# Substitutions in an antibody Fv against a bacterial ubiquitin-like domain protein

The target is a bacterial protein containing a ubiquitin-like domain, and the sequence used may cover only one domain. Its binding site spans β-strands and an adjacent helical surface, with hydrophobic side chains flanked by arginines and lysines.

Target sequence: MSDNVIKVRLKEPTGGTNRTVKISGGVPSSKLAPFLARQLKMNMTDEQGQPRSFKISVPDRRSGGRKHYILQPNESLGDAGVEEGDEIRLVMEHIPA

Starting antibody Fv: VH: QVQLVESGGGLVKPGGSLRLSCAASGFTFSDAWMNWVRQAPGKGLEWVGRIKTKAKSYTTDHAAPVKGRFAISRDDSENTLYLQMNSLKTEDTAVYYCTTDPQGDGGEWRVDKQVWGQGTMVTVSS VL: DIQMTQSPSSLSASVGDRVTITCRAGQSIIDDLNWYQQKPGKAPKLLIYAVLIYGSGVPSRFSGSGSGTDFTLTISSLQREDFATYYCQQFDDLHSFGGGTKVEIK

Computed backbone of the complex, before any changes:
């Protein structure tokens, strides 16, 4: 089976305009989150030179998509049941859940 | 209509000079990083160089084989990109394309918004 | 100055075949690798930006993978319109293209 490619609306941590992207749905969030952060040109390290941590939040199906939850590190967009047109959010680790 | 049109190609002798132009229309040229890419007949793609925006001080970068001989410039008021080619060699013979960079200021990456021109042929021959 | 080694340089395959094209960077480029398709007499077309971001018109049979130095473009079921030359391109430090892979349909 080929990897799912999903068209989603990506919201940046800074609250900017959502951008529509067509992206792999099979990549674990532990890889996808830093990938998105890097490609968005976000600051990948803090003042002490330590890596910043980024996470992805997706619609929670139990809330009918009204609420979001943060993906586990080994969870992909496909694993979470993300659908075409869903909003996903790139969040920094220190942002409350 | 979004478009890039190259011009100024032609036949030139080794050691000569040529200036290529790339006219842009249908998009905000001044927001785009711009590239020159060439392709010798029957050969692969070769990156020539890049120029960034005013916000990035119009910084230019060139591939090693052309560094010091080629210069990239832009005129945002005329929506035009330029390639000045000096000290031309036979190995510079190629079709020259101008294209937008899918990268941009502030982490812009828009795959669907990349534009390529049709190319202009430069032949360097005795 | 980053060398990009692309393989194979050419291949022949039948409609419906799975085709794999590889690209190796001389040093780590993390995820800064694009894939282009070029048909004869045409300008190149960007298929995949930065390994994982796809153009809206790119068929689902195309997929990219890899990170660091080793990257792969896969066409899961080759179609007649996929006859073309494919190029990888790094954009981590300046730009450079791989040598290309010509895909010929048997």
């Amino acid at each position: 089976m080929s990897d799912n490619v999903i068209k989603v609306r990506l919201k940046e941590p800074t609250g900017g305009t959502n951008r529509t992207v067509k992206i792999s749905g099979g990549v674990p969030s532990s890889k996808l989150a830093p990938f998105l952060a890097r490609q968005l040109k976000m600051n990948m390290t803090d003042e002490q030179g330590q890596p910043r941590s980024f996470k992805i939040s997706v619609p929670d199906r139990r809330s009918g998509g009204r609420k979001h939850y943060i993906l586990q590190p080994n969870e992909s967009l496909g694993d979470a049941g993300v659908e075409e047109g869903d909003e996903i959010r790139l969040v920094m680790e220190h942002i409350p859940a | 209509q979004v478009q890039l049109v190259e011009s100024g190609g032609g036949l030139v002798k080794p050691g000569g000079s040529l200036r290529l132009s790339c006219a842009a229309s249908g998009f905000t040229f001044s927001d785009a990083w711009m590239n020159w890419v060439r392709q010798a007949p029957g050969k692969g793609l070769e990156w020539v160089g890049r120029i960034k925006t005013k916000a990035k001080s119009y910084t230019t970068d060139h591939a090693a084989p052309v560094k010091g001989r080629f210069a990239i410039s832009r005129d945002d008021s005329e929506n035009t990109l330029y390639l000045q080619m000096n000290s031309l060699k036979t190995e510079d013979t190629a079709v020259y394309y101008c294209t937008t960079d899918p990268q941009g200021d502030g982490g812009e990456w828009r795959v669907d918004k990349q534009v390529w021109g049709q190319g202009t042929m430069v032949t360097v021959s005795s | 100055d980053i060398q990009m080694t692309q393989s194979p340089s050419s291949l022949s395959a039948s409609v419906g075949d799975r085709v794999t094209i590889t690209c190796r960077a001389g040093q780590s480029i993390i995820d800064d690798l694009n894939w282009y398709q070029q048909k004869p007499g045409k300008a190149p077309k960007l298929l995949i930006y930065a390994v994982l971001i796809y153009g809206s018109g790119v068929p689902s049979r195309f997929s990219g993978s890899g990170s660091g130095t080793d990257f792969t473009l896969t066409i899961s079921s080759l179609q007649r319109e996929d006859f073309a030359t494919y190029y990888c391109q790094q954009f981590d430090d300046l730009h450079s293209f791989g040598g290309g892979t010509k895909v010929e349909i048997k």

All structures and outcomes here are computed predictions, so real binding may differ. Residues are numbered sequentially along each chain, not by an antibody scheme.

In the starting design, heavy-chain W109 in CDR-H3 lies against target L10, R19, V21, Q39 and L40. Light-chain CDR-L2 covers target F35 and forms backbone hydrogen bonds with target K22, while light-chain D32 and D92 form salt bridges with target R38. Each step modifies the best design so far, called the reference, and is compared with it.

## 1. Heavy-chain E108→Q and light-chain H95→R

Heavy-chain E108→Q with light-chain H95→R ranks better and becomes the reference. Residue 108 only grazes target R19 in either form, and residue 95 has no stable target contact. Both substitutions make the antibody more positive, but the contacts do not explain the gain.

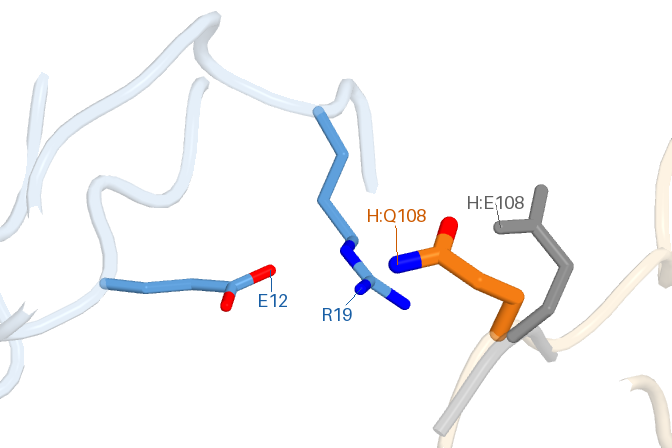
Heavy-chain E108→Q near target E12 and R19, with the old side chain gray, the new one orange and target residues blue. These views use one predicted model apiece and draw its polar contacts as dashes; the description keeps to bonds found in a majority of the models.

## 2. Heavy-chain G107→Q and light-chain D31→I

Combining heavy-chain G107→Q and light-chain D31→I gives a large predicted loss. In the reference, the G107 backbone hydrogen-bonds to target R19, and D31 rests against target F35. The variant cannot be placed reliably on the target, so its contacts offer no explanation.

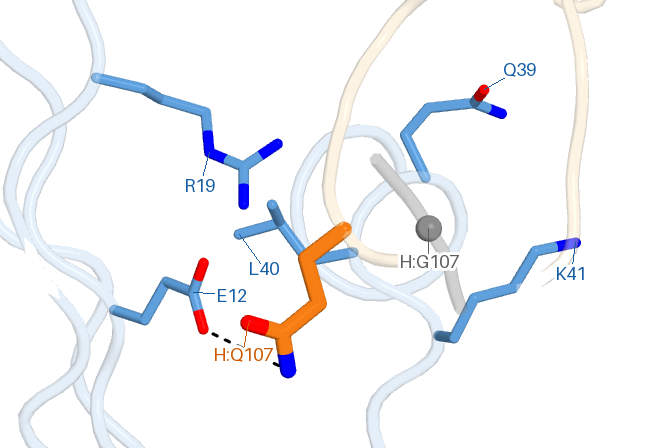
Heavy-chain G107→Q with target E12, R19, Q39, L40 and K41.

## 3. Heavy-chain W109→F and light-chain D31→Y

Heavy-chain W109→F and light-chain D31→Y are predicted to weaken binding greatly. F109 keeps the tryptophan's neighbors and also reaches target L10 and L36, while Y31 stays against target F35. Elsewhere, heavy-chain G107 and light-chain D32 lose their hydrogen bonds to target R19 and Q39, respectively, and light-chain I30 leaves target R38. The new rings may fit only at the expense of the surrounding interactions.

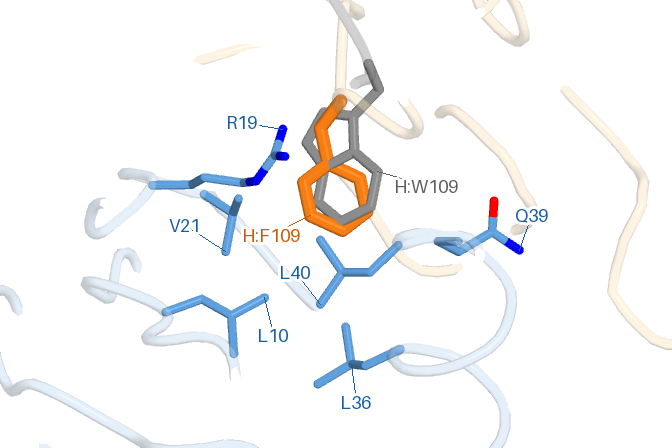
Heavy-chain W109→F among target L10, R19, V21, L36, Q39 and L40.

## 4. Light-chain A50→G and F91→P

With light-chain A50→G and F91→P, the design ranks far worse. In the reference, A50 sits against target F35 and Q39, and F91 brushes that glutamine. The variant has no dependable modelled position. Glycine removes the alanine's methyl group and proline restricts the backbone, so either could disturb the fit to the helix.

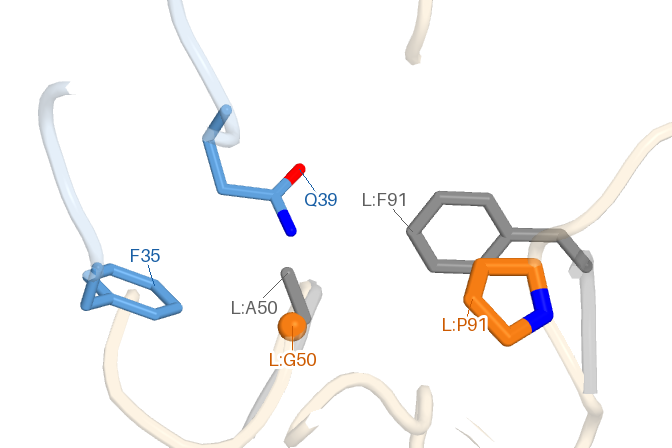
Light-chain A50→G and F91→P, laid onto the reference pose, beside target F35 and Q39.

## 5. Light-chain D31→I and A50→Y

Light-chain D31→I plus A50→Y yields a much poorer predicted binder. Both original residues lie against target F35, and the variant's placement is uncertain. Tyrosine may be too bulky for the space that alanine occupies, although D31→I is also part of the loss in step 2.

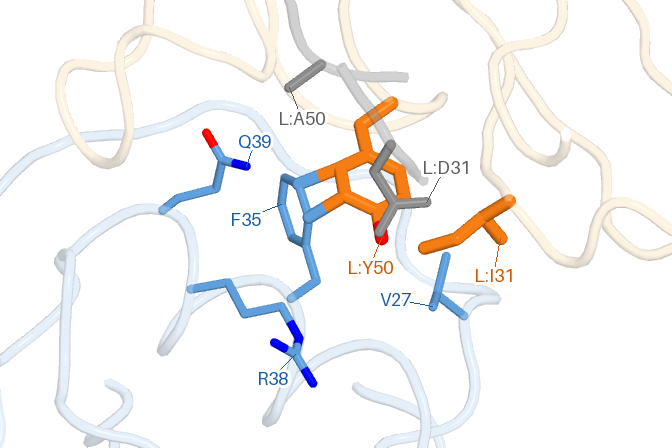
Light-chain A50→Y and D31→I with target V27, F35, R38 and Q39.

## 6. Heavy-chain R110→H and light-chain L94→G

Heavy-chain R110→H and light-chain L94→G bring a predicted gain, and both are carried forward. Neither position holds a steady target contact before or after. Light-chain G55 gains a backbone hydrogen bond to target K22, while light-chain L52 loses its backbone bond to target S24 and light-chain I53 leaves target I23. Any benefit is probably indirect, perhaps through loop shape.

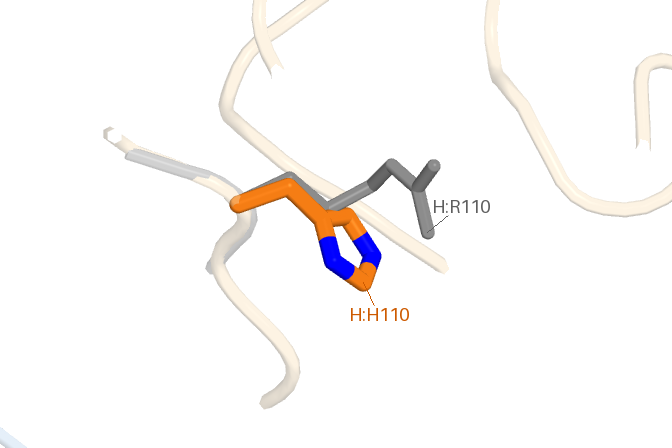
Heavy-chain R110→H, with no target residue close enough to be drawn.

## 7. Light-chain D32→G and G55→K

The variant with light-chain D32→G and G55→K ranks far worse. Removing the D32 carboxylate eliminates a salt bridge to target R38 and a hydrogen bond to target Q39. K55 only skims target K22, and the backbone bonds from light-chain positions 55 and 56 to that lysine disappear. Light-chain A50 and D92 also lose their respective links to target Q39 and R38. Both the helix and strand contacts suffer, so either substitution could be responsible.

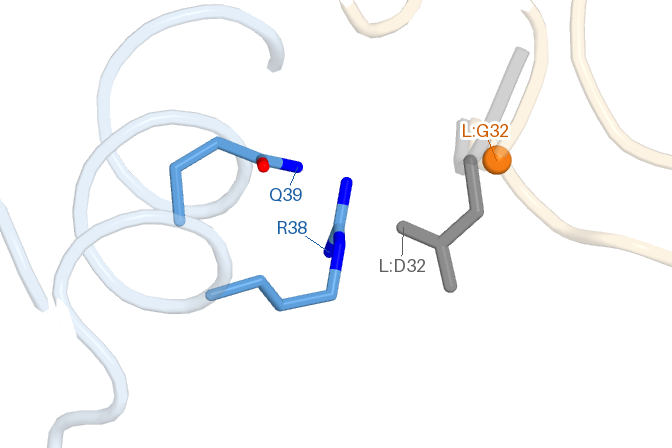
Light-chain D32→G beside target R38 and Q39.

## 8. Heavy-chain G107→I and Q108→W

Heavy-chain G107→I and Q108→W produce a large predicted loss. W108 lies against target R19 and L40, but I107 lacks the glycine's backbone bond to that arginine. Light-chain L52 regains its bond to target S24, whereas light-chain D32 and A50 lose interactions with target Q39 and light-chain D92 loses its salt bridge. The added bulk may shift the antibody on the helix.

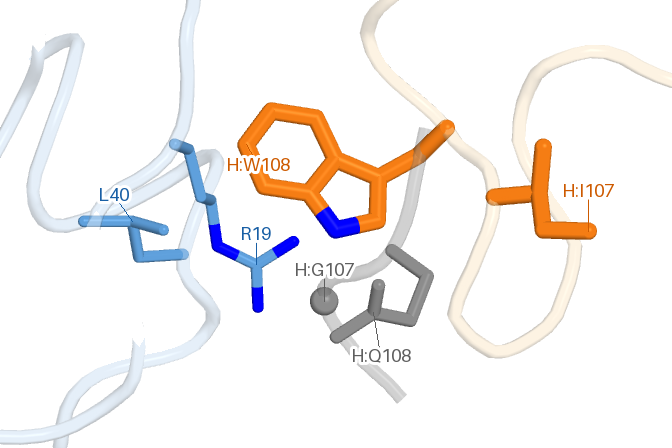
Heavy-chain Q108→W and G107→I near target R19 and L40, with the reference laid onto the new pose.

## 9. Light-chain D31→E and G55→R

Together, light-chain D31→E and G55→R are predicted to weaken binding. E31 stays against target F35 and adds a salt bridge to target R38. However, light-chain positions 55 and 56 lose their backbone bonds to target K22, and light-chain D32 and A50 lose interactions with target Q39. As in step 7, a long positive side chain may be a poor replacement for glycine beside the target's lysine.

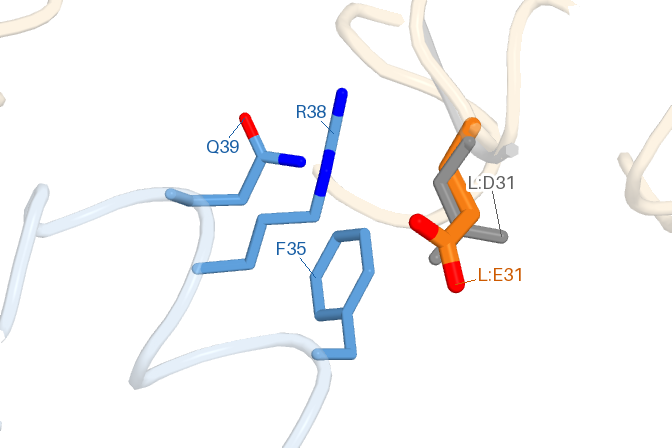
Light-chain D31→E with target F35, R38 and Q39.

## 10. Heavy-chain W109→F and light-chain I30→D

Pairing heavy-chain W109→F with light-chain I30→D makes a far poorer predicted binder. The smaller ring retains target R19 and V21 but no longer reaches target Q39 and L40. Despite its negative charge, D30 hardly meets target R38, against which the isoleucine rests, and the light-chain D92 salt bridge is lost. With step 3, this suggests a preference for tryptophan's larger ring, though W109→F is never tested alone.

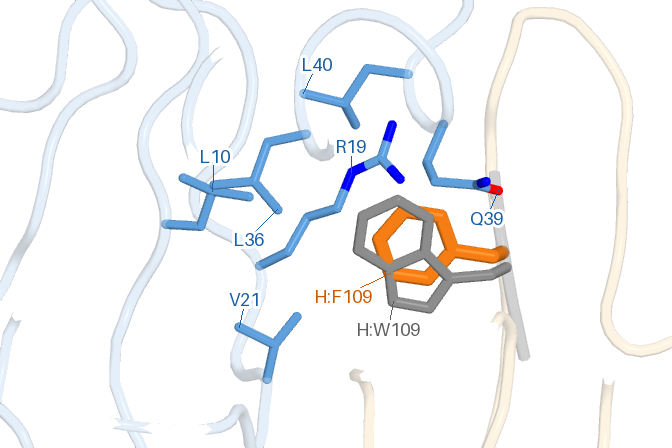
Heavy-chain W109→F with target L10, R19, V21, L36, Q39 and L40.

## 11. Heavy-chain G106→N and G107→Q

Heavy-chain G106→N with G107→Q ranks far worse. Position 106 trades a marginal contact with target K41 for one with target R19. Q107 keeps the backbone bond to target R19, hydrogen-bonds to the backbone of target L40, and lies along target L40 and K41. These added contacts do not explain the loss; the loop may need conformations that glycine adopts most easily.

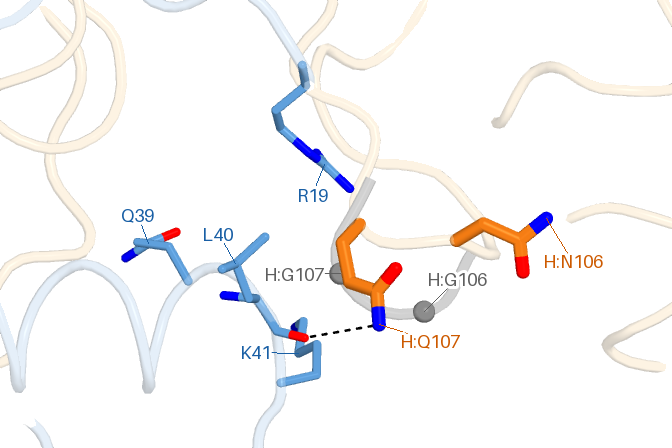
Heavy-chain G107→Q and G106→N near target R19, Q39, L40 and K41.

## 12. Light-chain I30→V and Y54→S

Light-chain I30→V and Y54→S lead to a predicted loss. V30 still meets target R38. S54 retains contact with target V5 and backbone pairing with target K22, but lacks the tyrosine's contact with target I23, which light-chain L52 now touches. The light-chain S56 hydrogen bond and D92 salt bridge also disappear. The aromatic ring may help seat CDR-L2 along the strand.

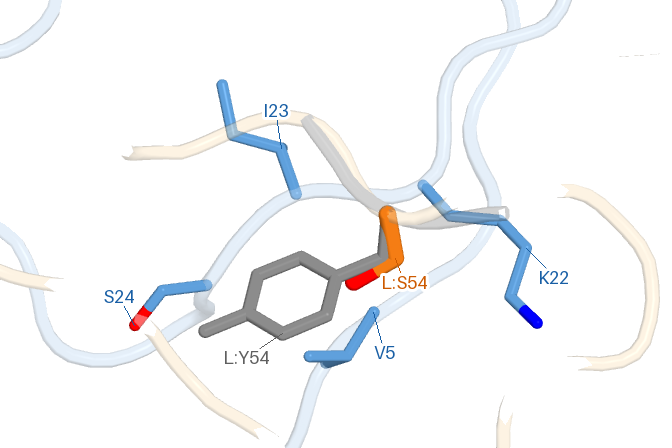
Light-chain Y54→S beside target V5, K22, I23 and S24.

## 13. Heavy-chain Q108→E and light-chain L52→V

Reversing an earlier substitution with heavy-chain Q108→E, alongside light-chain L52→V, gives a poorer predicted binder. E108 forms a salt bridge with target R19. V52 pairs with the backbone of target S24, keeps target F35 and exchanges target V27 for L32. Neighboring light-chain residues gain contacts, but light-chain A50 and I53 both leave target F35. Reduced coverage of that hydrophobic ring may outweigh the new interactions.

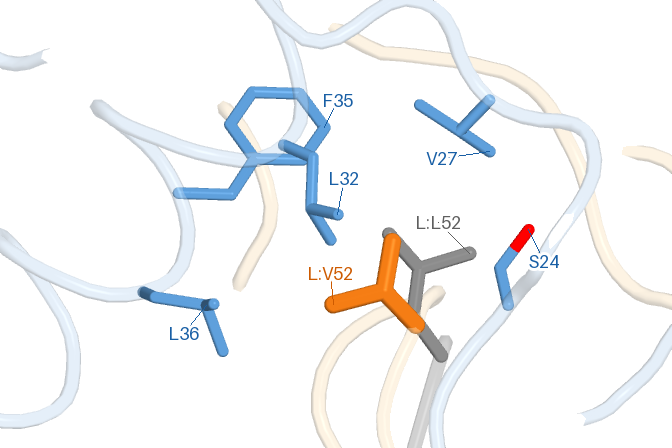
Light-chain L52→V among target S24, V27, L32, F35 and L36.

## 14. Heavy-chain A32→F and light-chain D92→Y

Heavy-chain A32→F and light-chain D92→Y are predicted to strengthen binding, and this variant becomes the reference. Heavy-chain position 32 has no persistent target contact in either form, and Y92 replaces the salt bridge to target R38 with a glancing touch. These contacts do not account for the gain, but that salt bridge appears dispensable here.

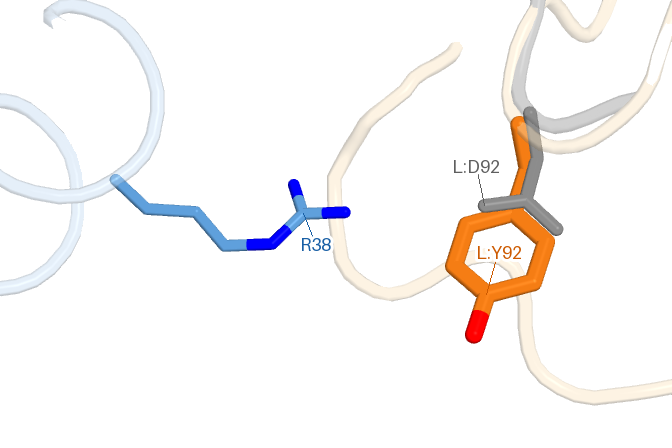
Light-chain D92→Y beside target R38.

## 15. Light-chain D31→G and S56→E

The design carrying light-chain D31→G and S56→E ranks worse. In the current reference, D31 rests on target F35, forms a salt bridge with target R38 and hydrogen-bonds to target Q39. Glycine keeps only faint contact with the last two. E56 gains a salt bridge to target K7 but lacks the serine's backbone bond to target K22. The new charge pair apparently does not repay these losses.

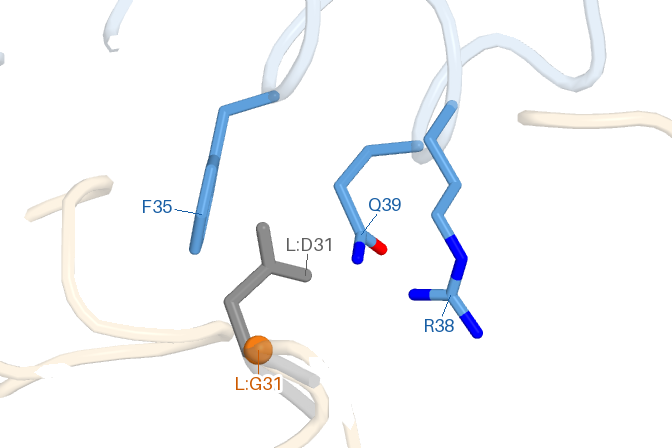
Light-chain D31→G with target F35, R38 and Q39.

## The resulting design

The best design comes from step 14. It ranks far better than the start, and its interface is predicted with confidence. It carries heavy-chain A32→F, E108→Q and R110→H, and light-chain D92→Y, L94→G and H95→R. These arrive in pairs, so none earns individual credit.

Final sequence: VH: QVQLVESGGGLVKPGGSLRLSCAASGFTFSDFWMNWVRQAPGKGLEWVGRIKTKAKSYTTDHAAPVKGRFAISRDDSENTLYLQMNSLKTEDTAVYYCTTDPQGDGGQWHVDKQVWGQGTMVTVSS VL: DIQMTQSPSSLSASVGDRVTITCRAGQSIIDDLNWYQQKPGKAPKLLIYAVLIYGSGVPSRFSGSGSGTDFTLTISSLQREDFATYYCQQFYDGRSFGGGTKVEIK

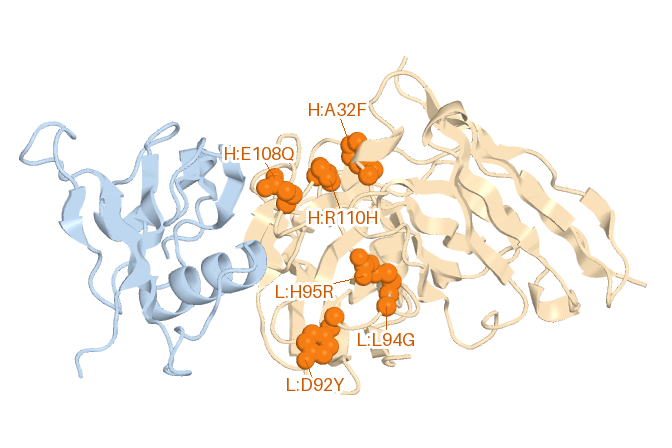
The final complex, with the target pale blue, the antibody pale orange and side chains that differ from the start as orange spheres.

## What the predictions favor

At the target helix, the predictions favor aspartates at light-chain positions 31 and 32, whose carboxylates engage target R38 and Q39, with nonpolar light-chain I30 against the arginine. Target F35 appears best covered by a small alanine at light-chain position 50 and the aliphatic light-chain L52 and I53. Along the strand, the favored arrangement is aromatic light-chain Y54, glycine at light-chain position 55, and backbone hydrogen bonds from light-chain Y54, S56 and V58 to target K22. Between strand and helix, it is the large ring of heavy-chain W109, with heavy-chain G107 bonding to target R19.

The predictions disfavor variants that replace these glycines, shrink these aromatics, resize light-chain A50 or remove the carboxylates at light-chain positions 31 and 32, although each inference rests on paired substitutions. An extra salt bridge or hydrogen bond is no assurance of a predicted gain. The favored designs keep the central residues and vary positions at the edge of the interface or outside it.